Designing a nanobody against an unannotated freshwater metagenome protein

The surface this nanobody covers runs along one face of a helix and across to a neighbouring pair of strands and the turn between them, mixing arginines and amides with exposed hydrophobic side chains. The target is an unannotated protein from a freshwater metagenome, possibly just one domain of it. Nothing here was tested at the bench: the structures and all effects on binding are model predictions.

Target sequence: MAPVQVRGIPVAEAFEPYLLDLVKKFKKAGIRADIDTSDDRMQKKIRNAQLEKIPYMMIVGEDDQKAGTVSFRYRNGDQKNGINVDQAIEEILLAIKNRTQI

Starting nanobody: EVQLVESGGGLVQAGGSLGLSCSASGLIDEIWYMGWYRQAPGKQREFVARIFDTGDIYYADTVKGRFTISRDNAKNTVYLQMNSLKPEDTAVYYCSSQLFSGPQYWGQGTLVTVSS

Computed backbone of the complex, before any changes:
């Protein structure tokens, strides 16, 4: 199976519907995305994503839902918060393309 | 709450070596990564190195090959070995911890001065 590029991690169950909608948008744009809807605590979800070497964790909470934005944690520890969804898709597609080009 | 205590800073000649340490206490099981940042006078604080609870390690390009981060889990202590030091490495070095679900914590900083 091709590796997952973007893992959605809801900070609470209430944000799963918003996050699922985002995952659909990312998939339509050609990004391999999924969501962790397990009952695990957020810490375990983040640790598991890092152990699987997923480059982008899409983490959304109340502020993102209200603003219609998305937030990311990168595997290297960098974070970007409150990003326009279409802009985030463009940036991730470009980053994926650049990492696979010679 | 996480408390971070740095030690090991000082004055060293260019080309020399210096080791820093950082002891963590408090909510240590909540820590996603620990790392080192540095801030030279008049400059923004910059990333130096990170070590994650998984053992993954990342370095800034400017220090890669010269600096080594490591961890002693039994002592909850992170180390930064700095070799081949240059005057541009002169800065206050800050230990930091980032929680999985929480804020980033900072130590008080330790001054490293590299003389020519």
């Amino acid at each position: 199976m091709a590796p997952v590029q973007v893992r959605g991690i809801p900070v609470a169950e209430a944000f799963e519907p918003y996050l699922l909608d985002l995952v659909k948008k990312f998939k339509k744009a050609g990004i391999r995305a999924d969501i962790d809807t397990s009952d695990d605590r957020m810490q375990k979800k983040i640790r598991n994503a890092q152990l699987e070497k997923i480059p982008y964790m899409m983490i959304v909470g109340e502020d993102d839902q209200k603003a219609g934005t998305v937030s990311f944690r990168y595997r290297n520890g960098d974070q970007k918060n409150g990003i326009n969804v279409d802009q985030a898709i463009e940036e991730i597609l470009l980053a994926i393309k650049n990492r696979t080009q010679i | 709450e996480v408390q971070l205590v740095e030690s090991g800073g000082g004055l060293v000649q260019a080309g020399g070596s210096l080791g820093l340490s950082c002891s963590a206490s408090g909510l240590i099981d909540e820590i996603w990564y620990m790392g080192w940042y540095r801030q030279a006078p008049g400059k923004q604080r910059e990333f130096v190195a990170r070590i994650f609870d998984t053992g993954d390690i990342y370095y800034a390009d400017t220090v890669k090959g010269r600096f080594t981060i490591s961890r002693d889990n039994a002592k909850n202590t992170v180390y930064l070995q700095m070799n081949s030091l240059k005057p541009e490495d002169t800065a206050v070095y800050y230990c930091s911890s980032q929680l999985f679900s929480g804020p980033q914590y900072w130590g008080q900083g330790t001054l490293v001065t590299v003389s020519s």

Numbering runs sequentially along each chain, with no antibody scheme applied. In the starting complex, W32 of CDR1 lies between the target's helix and strands. From CDR2, R50, F52 and Y58 gather around the target's turn, while D53 and T54 face the helix. From CDR3, F100 rests against the helix and Q98 hydrogen-bonds to target Q79. All substitutions are in the nanobody, and each candidate is built from, and compared with, the best design so far.

1. The candidate with F52L, T54A and F100W is predicted to bind far worse. In CDR2, F52 lies against target Q50, N76 and G77, whereas leucine only grazes that area, and alanine gives up T54's contact with target L51. In CDR3, tryptophan keeps the backbone hydrogen bond to target R73 but loses R47. The nanobody's Y58 also lets go of target R75. A thinner CDR2 surface may be responsible, though the substitutions cannot be separated.

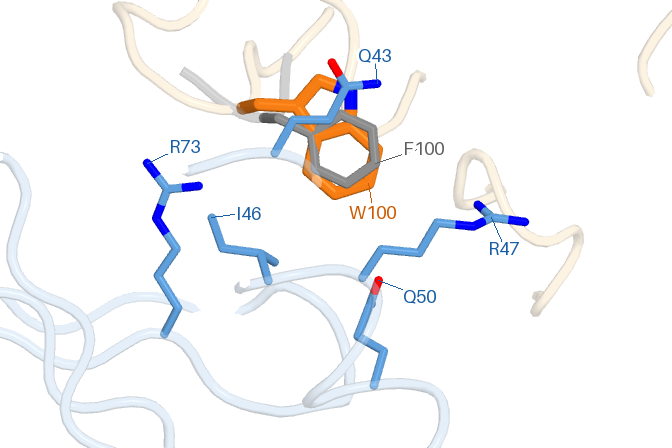
F100W beside target Q43, I46, R47, Q50 and R73, with the old side chain gray, the new one orange and target residues blue. In every panel, a dashed line is a polar contact in that particular model; some don't hold up in repeat predictions, and the text doesn't count them.

2. Combining W32Y, F52M and T54F ranks far worse. Tyrosine preserves W32's hydrogen bond to target Q50 and its contacts with I46 and R73, but the smaller ring no longer reaches M57 or G77. Methionine at 52 stays on the turn and loses target Q50, while phenylalanine at 54 meets L51 just as threonine does. The likeliest cost is reduced aromatic coverage between helix and strands.

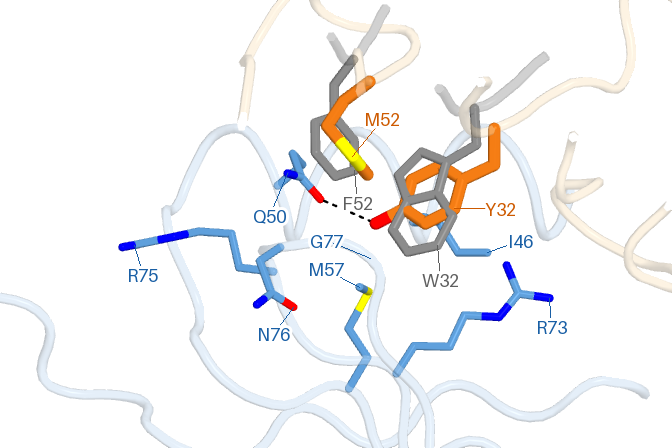
W32Y and F52M with target I46, Q50, M57, R73, R75, N76 and G77.

3. With Y33G and S101D, predicted binding is far worse. Y33 in CDR1 covers target G77, where the lack of a side chain lets a ring lie close to the backbone. Glycine removes that cover and may loosen the loop. Aspartate at 101 in CDR3 makes fuller contact with target M42 than serine does, but a carboxylate is an awkward partner for methionine. Either change could contribute.

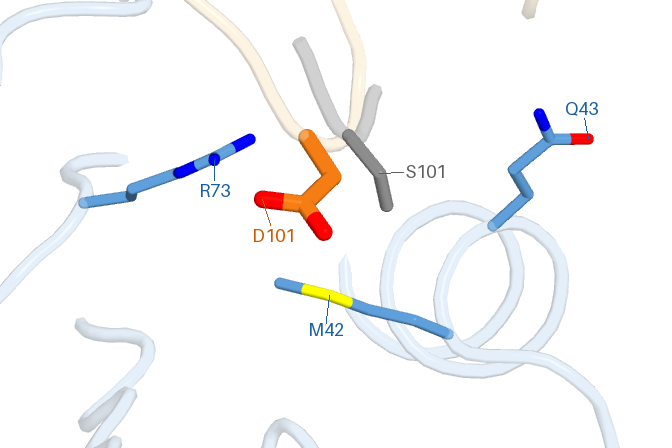
S101D near target M42, Q43 and R73.

4. L99Q, in CDR3, ranks about the same, and the starting design stays in place. Leucine and glutamine both just brush target R73, so this side chain seems to matter little. The nanobody's F100 loses its contact with target R47 at no evident cost.

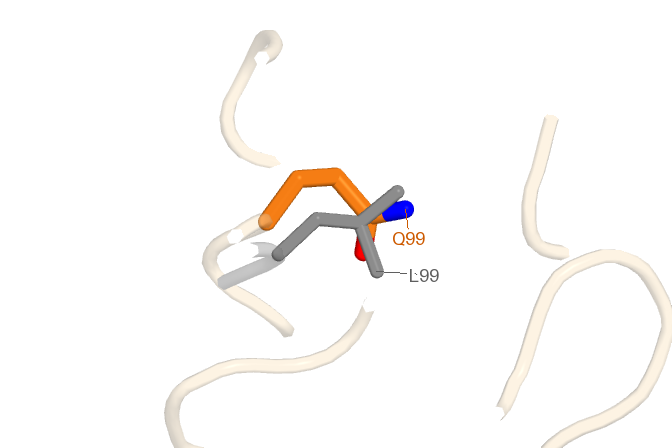
L99Q, with no target residue close enough to be drawn.

5. The CDR2 pair R50T and D53L is predicted to bind far worse. The model cannot place this candidate reliably, so only the old contacts are informative. R50 forms a salt bridge with target D78, hydrogen-bonds to the N76 backbone and lies against G77, while D53 pairs with target R47. Threonine is too short and leucine too nonpolar to reproduce those interactions, which may be what orients the loop.

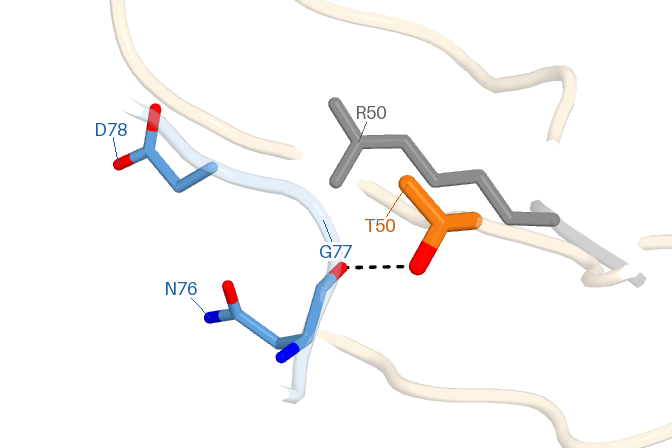
R50T with target N76, G77 and D78.

6. R50D together with Y58S ranks far worse, and again no dependable binding position emerges. Aspartate would put a negative charge where arginine complements target D78. Serine removes the ring that leans on target R75 and N76, and is probably too short for tyrosine's hydrogen bond to R75. Both changes plausibly weaken the hold on the turn.

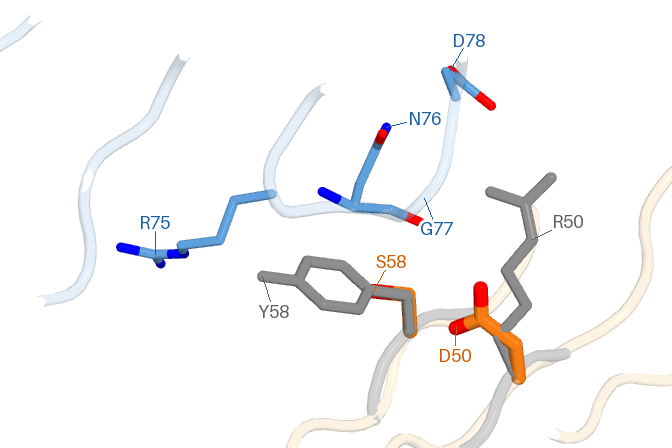
Y58S and R50D, laid onto the earlier design's pose, with target R75, N76, G77 and D78.

7. Y58H alone is predicted to bind worse. Histidine still meets target N76 but neither touches nor hydrogen-bonds to R75, and the nanobody's F100 slips off target R47. As the only substitution, it suggests that a smaller, more polar ring serves this edge of the turn less well.

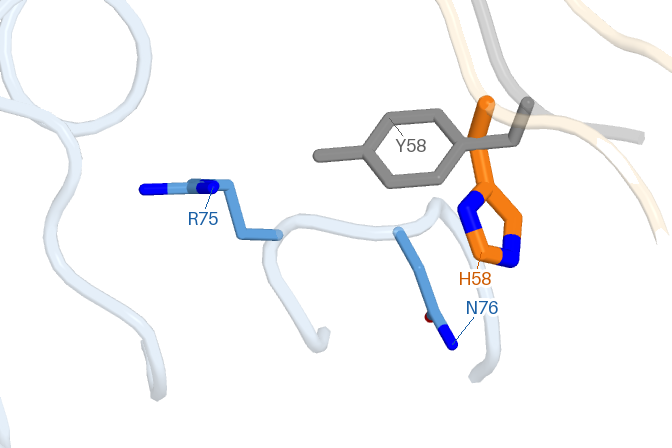
Y58H beside target R75 and N76.

8. T54W ranks better and becomes the best design so far. Threonine reaches only target L51, whereas the indole spreads over R47, Q50 and L51. A broad ring suits this stretch of helix, probably because it can cover both the leucine and the aliphatic stems of the polar residues. Elsewhere, the nanobody's E30 gains a salt bridge to target R41 and W32 trades M57 for Q79, while Y58 lies less closely against R75 and F100 leaves R47.

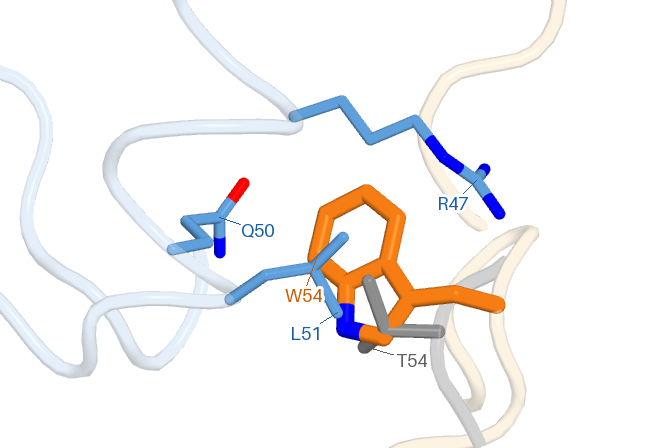
T54W with target R47, Q50 and L51.

9. Predicted binding is worse with W54T and I57A. Restoring threonine shrinks the helix contact back to target L51, and the bridge between the nanobody's E30 and target R41 disappears. Neither isoleucine nor alanine at 57 keeps in touch with the target. Losing tryptophan is the natural explanation, although an indirect effect of I57A on CDR2 remains possible.

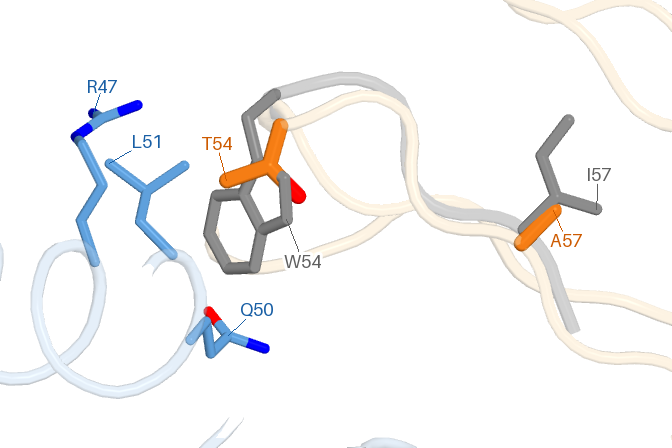
W54T and I57A with target R47, Q50 and L51.

10. The candidate carrying F52L and S101A ranks far worse. Leucine again only skims the patch that phenylalanine fills at target Q50, N76 and G77. Nearby, the nanobody's W32 eases away from Q50 and Y33 loses a hydrogen bond to the G77 backbone. Alanine at 101 settles against target M42, and L99 gains a backbone hydrogen bond to R73, without compensating. F52L recurring in a large drop points to the flat ring, though it is never tested alone.

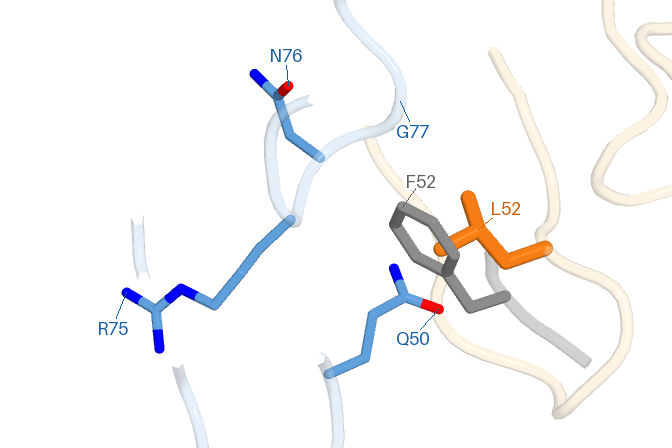
F52L with target Q50, R75, N76 and G77.

11. Y33F, Y58F and F100I together are predicted to bind worse. Without their hydroxyls, position 33 loses its hydrogen bond to the target's G77 backbone and position 58 its bond to R75, although both rings remain against the turn. Isoleucine keeps F100's contacts with target Q43, I46 and R73. The nanobody's D56 gains a salt bridge to R75 as E30 loses its own to R41. The lost polar contacts may matter, but this candidate cannot show which.

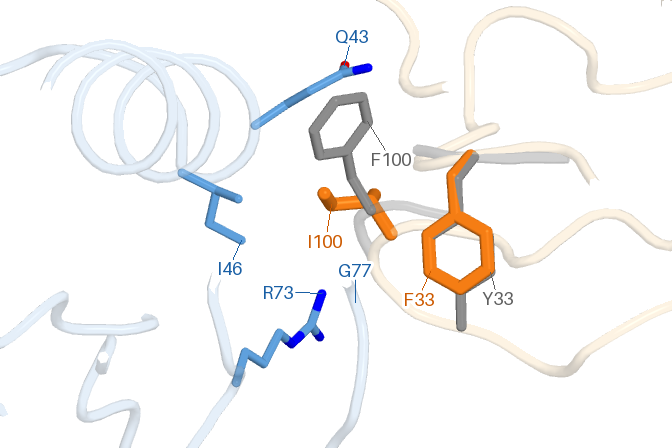
F100I and Y33F with target Q43, I46, R73 and G77.

12. With D29I, R50N and F52V, the candidate ranks far worse. Its placement on the target is too uncertain to read contacts from. D29 in CDR1 is only at the fringe of target Q43, so suspicion falls on CDR2: asparagine lacks the reach and charge to pair with target D78, and valine offers much less surface to the turn than phenylalanine.

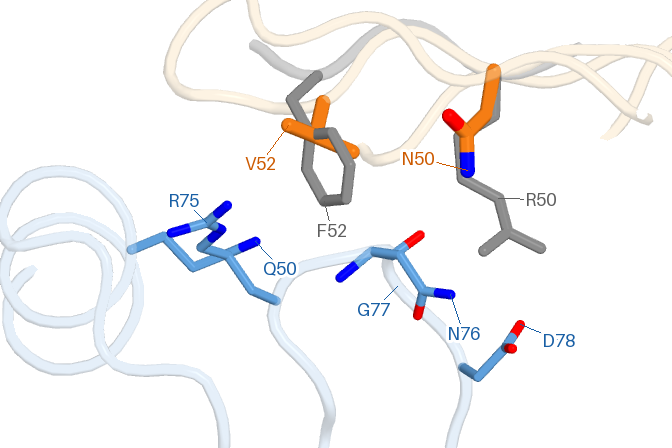
F52V and R50N, laid onto the earlier design's pose, with target Q50, R75, N76, G77 and D78.

13. I28T, Y58F and F100I give a candidate that is predicted to bind better, and all three carry forward. F58 rests against target R75 and N76 without a hydrogen bond, and I100 extends its hydrophobic contact to target M42. The nanobody's E30 and W54 gain Q43 and I46 respectively, although D53 loses its bridge to R47 and Y33 its hydrogen bond to G77. Candidate 11 shares Y58F and F100I, so the difference lies in keeping Y33, adding T28, or both. The contacts do not settle it, since position 28 in CDR1 stays off the target.

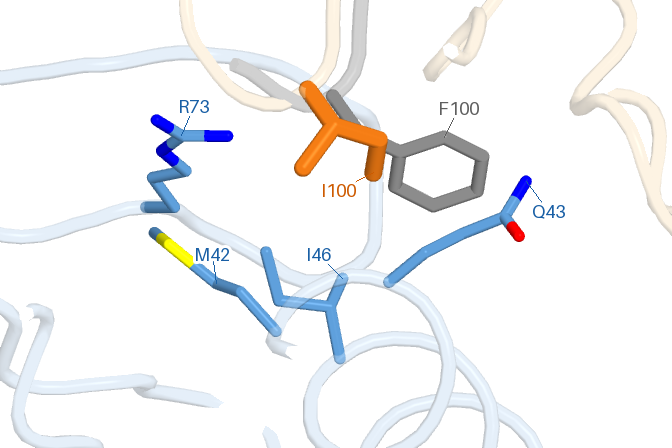
F100I with target M42, Q43, I46 and R73.

14. The combination of E30D, Y33F and F58N ranks far worse, with no trustworthy model of the complex. E30 in CDR1 bridges to target R41 and lies along Q43, and aspartate may be too short to do the same. Asparagine removes the ring from target R75 and N76, while Y33F drops a hydroxyl beside G77. Their separate costs are unknown.

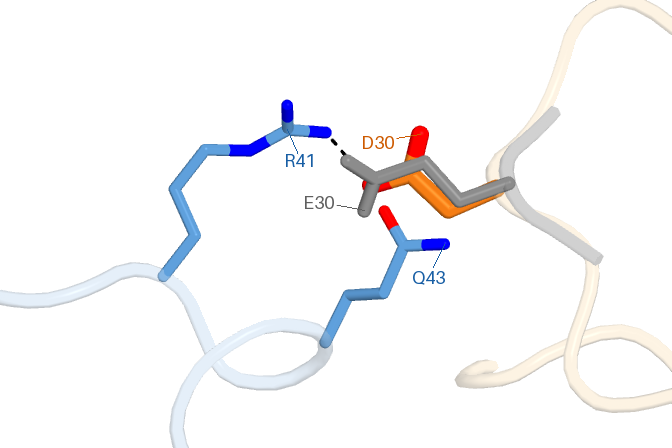
E30D near target R41 and Q43.

15. E30S, Y33H and F58K are together predicted to bind far worse. Serine gives up the salt bridge to target R41 and scarcely reaches Q43. Lysine keeps target N76 but loses R75, whose positive charge may repel it. Histidine stays on target G77 and hydrogen-bonds to its backbone, as R50 of the nanobody now does too, but these bonds evidently do not offset the losses.

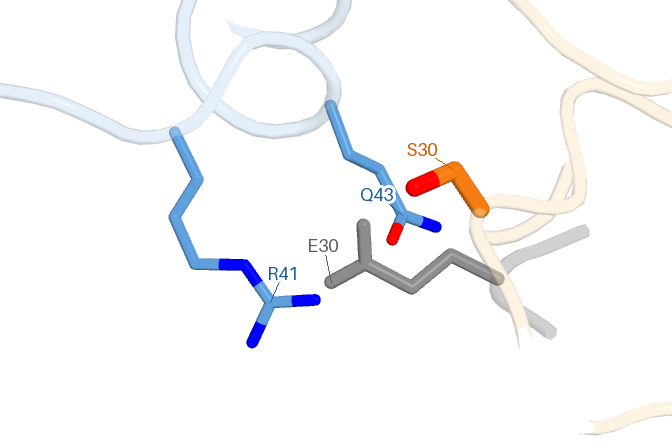
E30S near target R41 and Q43.

16. D56G with S101K ranks better, and both substitutions are kept. Where serine only brushes target M42, lysine lies against it and reaches on to hydrogen-bond with the V11 backbone, a good use of a long aliphatic stem with a polar tip. Glycine removes a marginal contact with target L51 and may let CDR2 relax. The nanobody's W32 closes on target Q50, and W54 hydrogen-bonds to it while losing I46. Lysine offers the more visible explanation, but neither change is isolated.

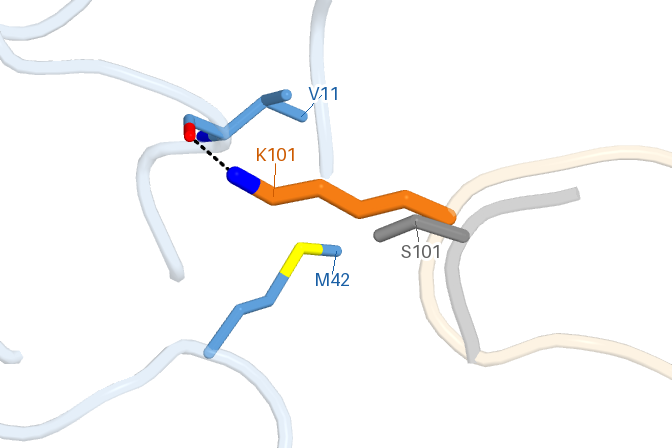
S101K with target V11 and M42.

Candidate 16 is the best design overall. It carries I28T, T54W, D56G, Y58F, F100I and S101K, has a confidently modelled interface, and is predicted to bind far better than the starting nanobody.

Final nanobody: EVQLVESGGGLVQAGGSLGLSCSASGLTDEIWYMGWYRQAPGKQREFVARIFDWGGIFYADTVKGRFTISRDNAKNTVYLQMNSLKPEDTAVYYCSSQLIKGPQYWGQGTLVTVSS

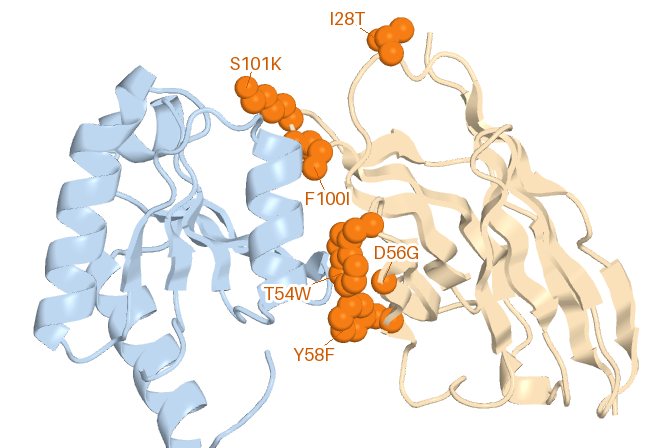
The whole final complex, with the target pale blue, the nanobody pale orange and the side chains that differ from the start as orange spheres.

Against this target, the predictions favor broad aromatic cover over the helix and turn, with complementary charges alongside. The clearest single gain is tryptophan at nanobody position 54, across target R47, Q50 and L51. They also favor keeping W32 between helix and strands, Y33 on target G77, and F52 over target Q50, N76 and G77. Position 58 does best with tyrosine or phenylalanine against target R75 and N76, and its hydroxyl appears dispensable.

For charge, the predictions favor the nanobody's R50 opposite target D78 and E30 opposite target R41. In CDR3, they suit phenylalanine or isoleucine at 100 against the helix, with its backbone bonded to target R73, and a lysine at 101 reaching past M42 to V11. The nanobody's Q98 retains its bond to target Q79 in the final model but is never varied.

The changes to avoid are replacing R50, shrinking the ring at 32, putting an aliphatic residue at 52, moving away from tyrosine at 33, placing a small polar or positive residue at 58, and shortening E30. Most of these appear only in combination, so the evidence against each one is provisional.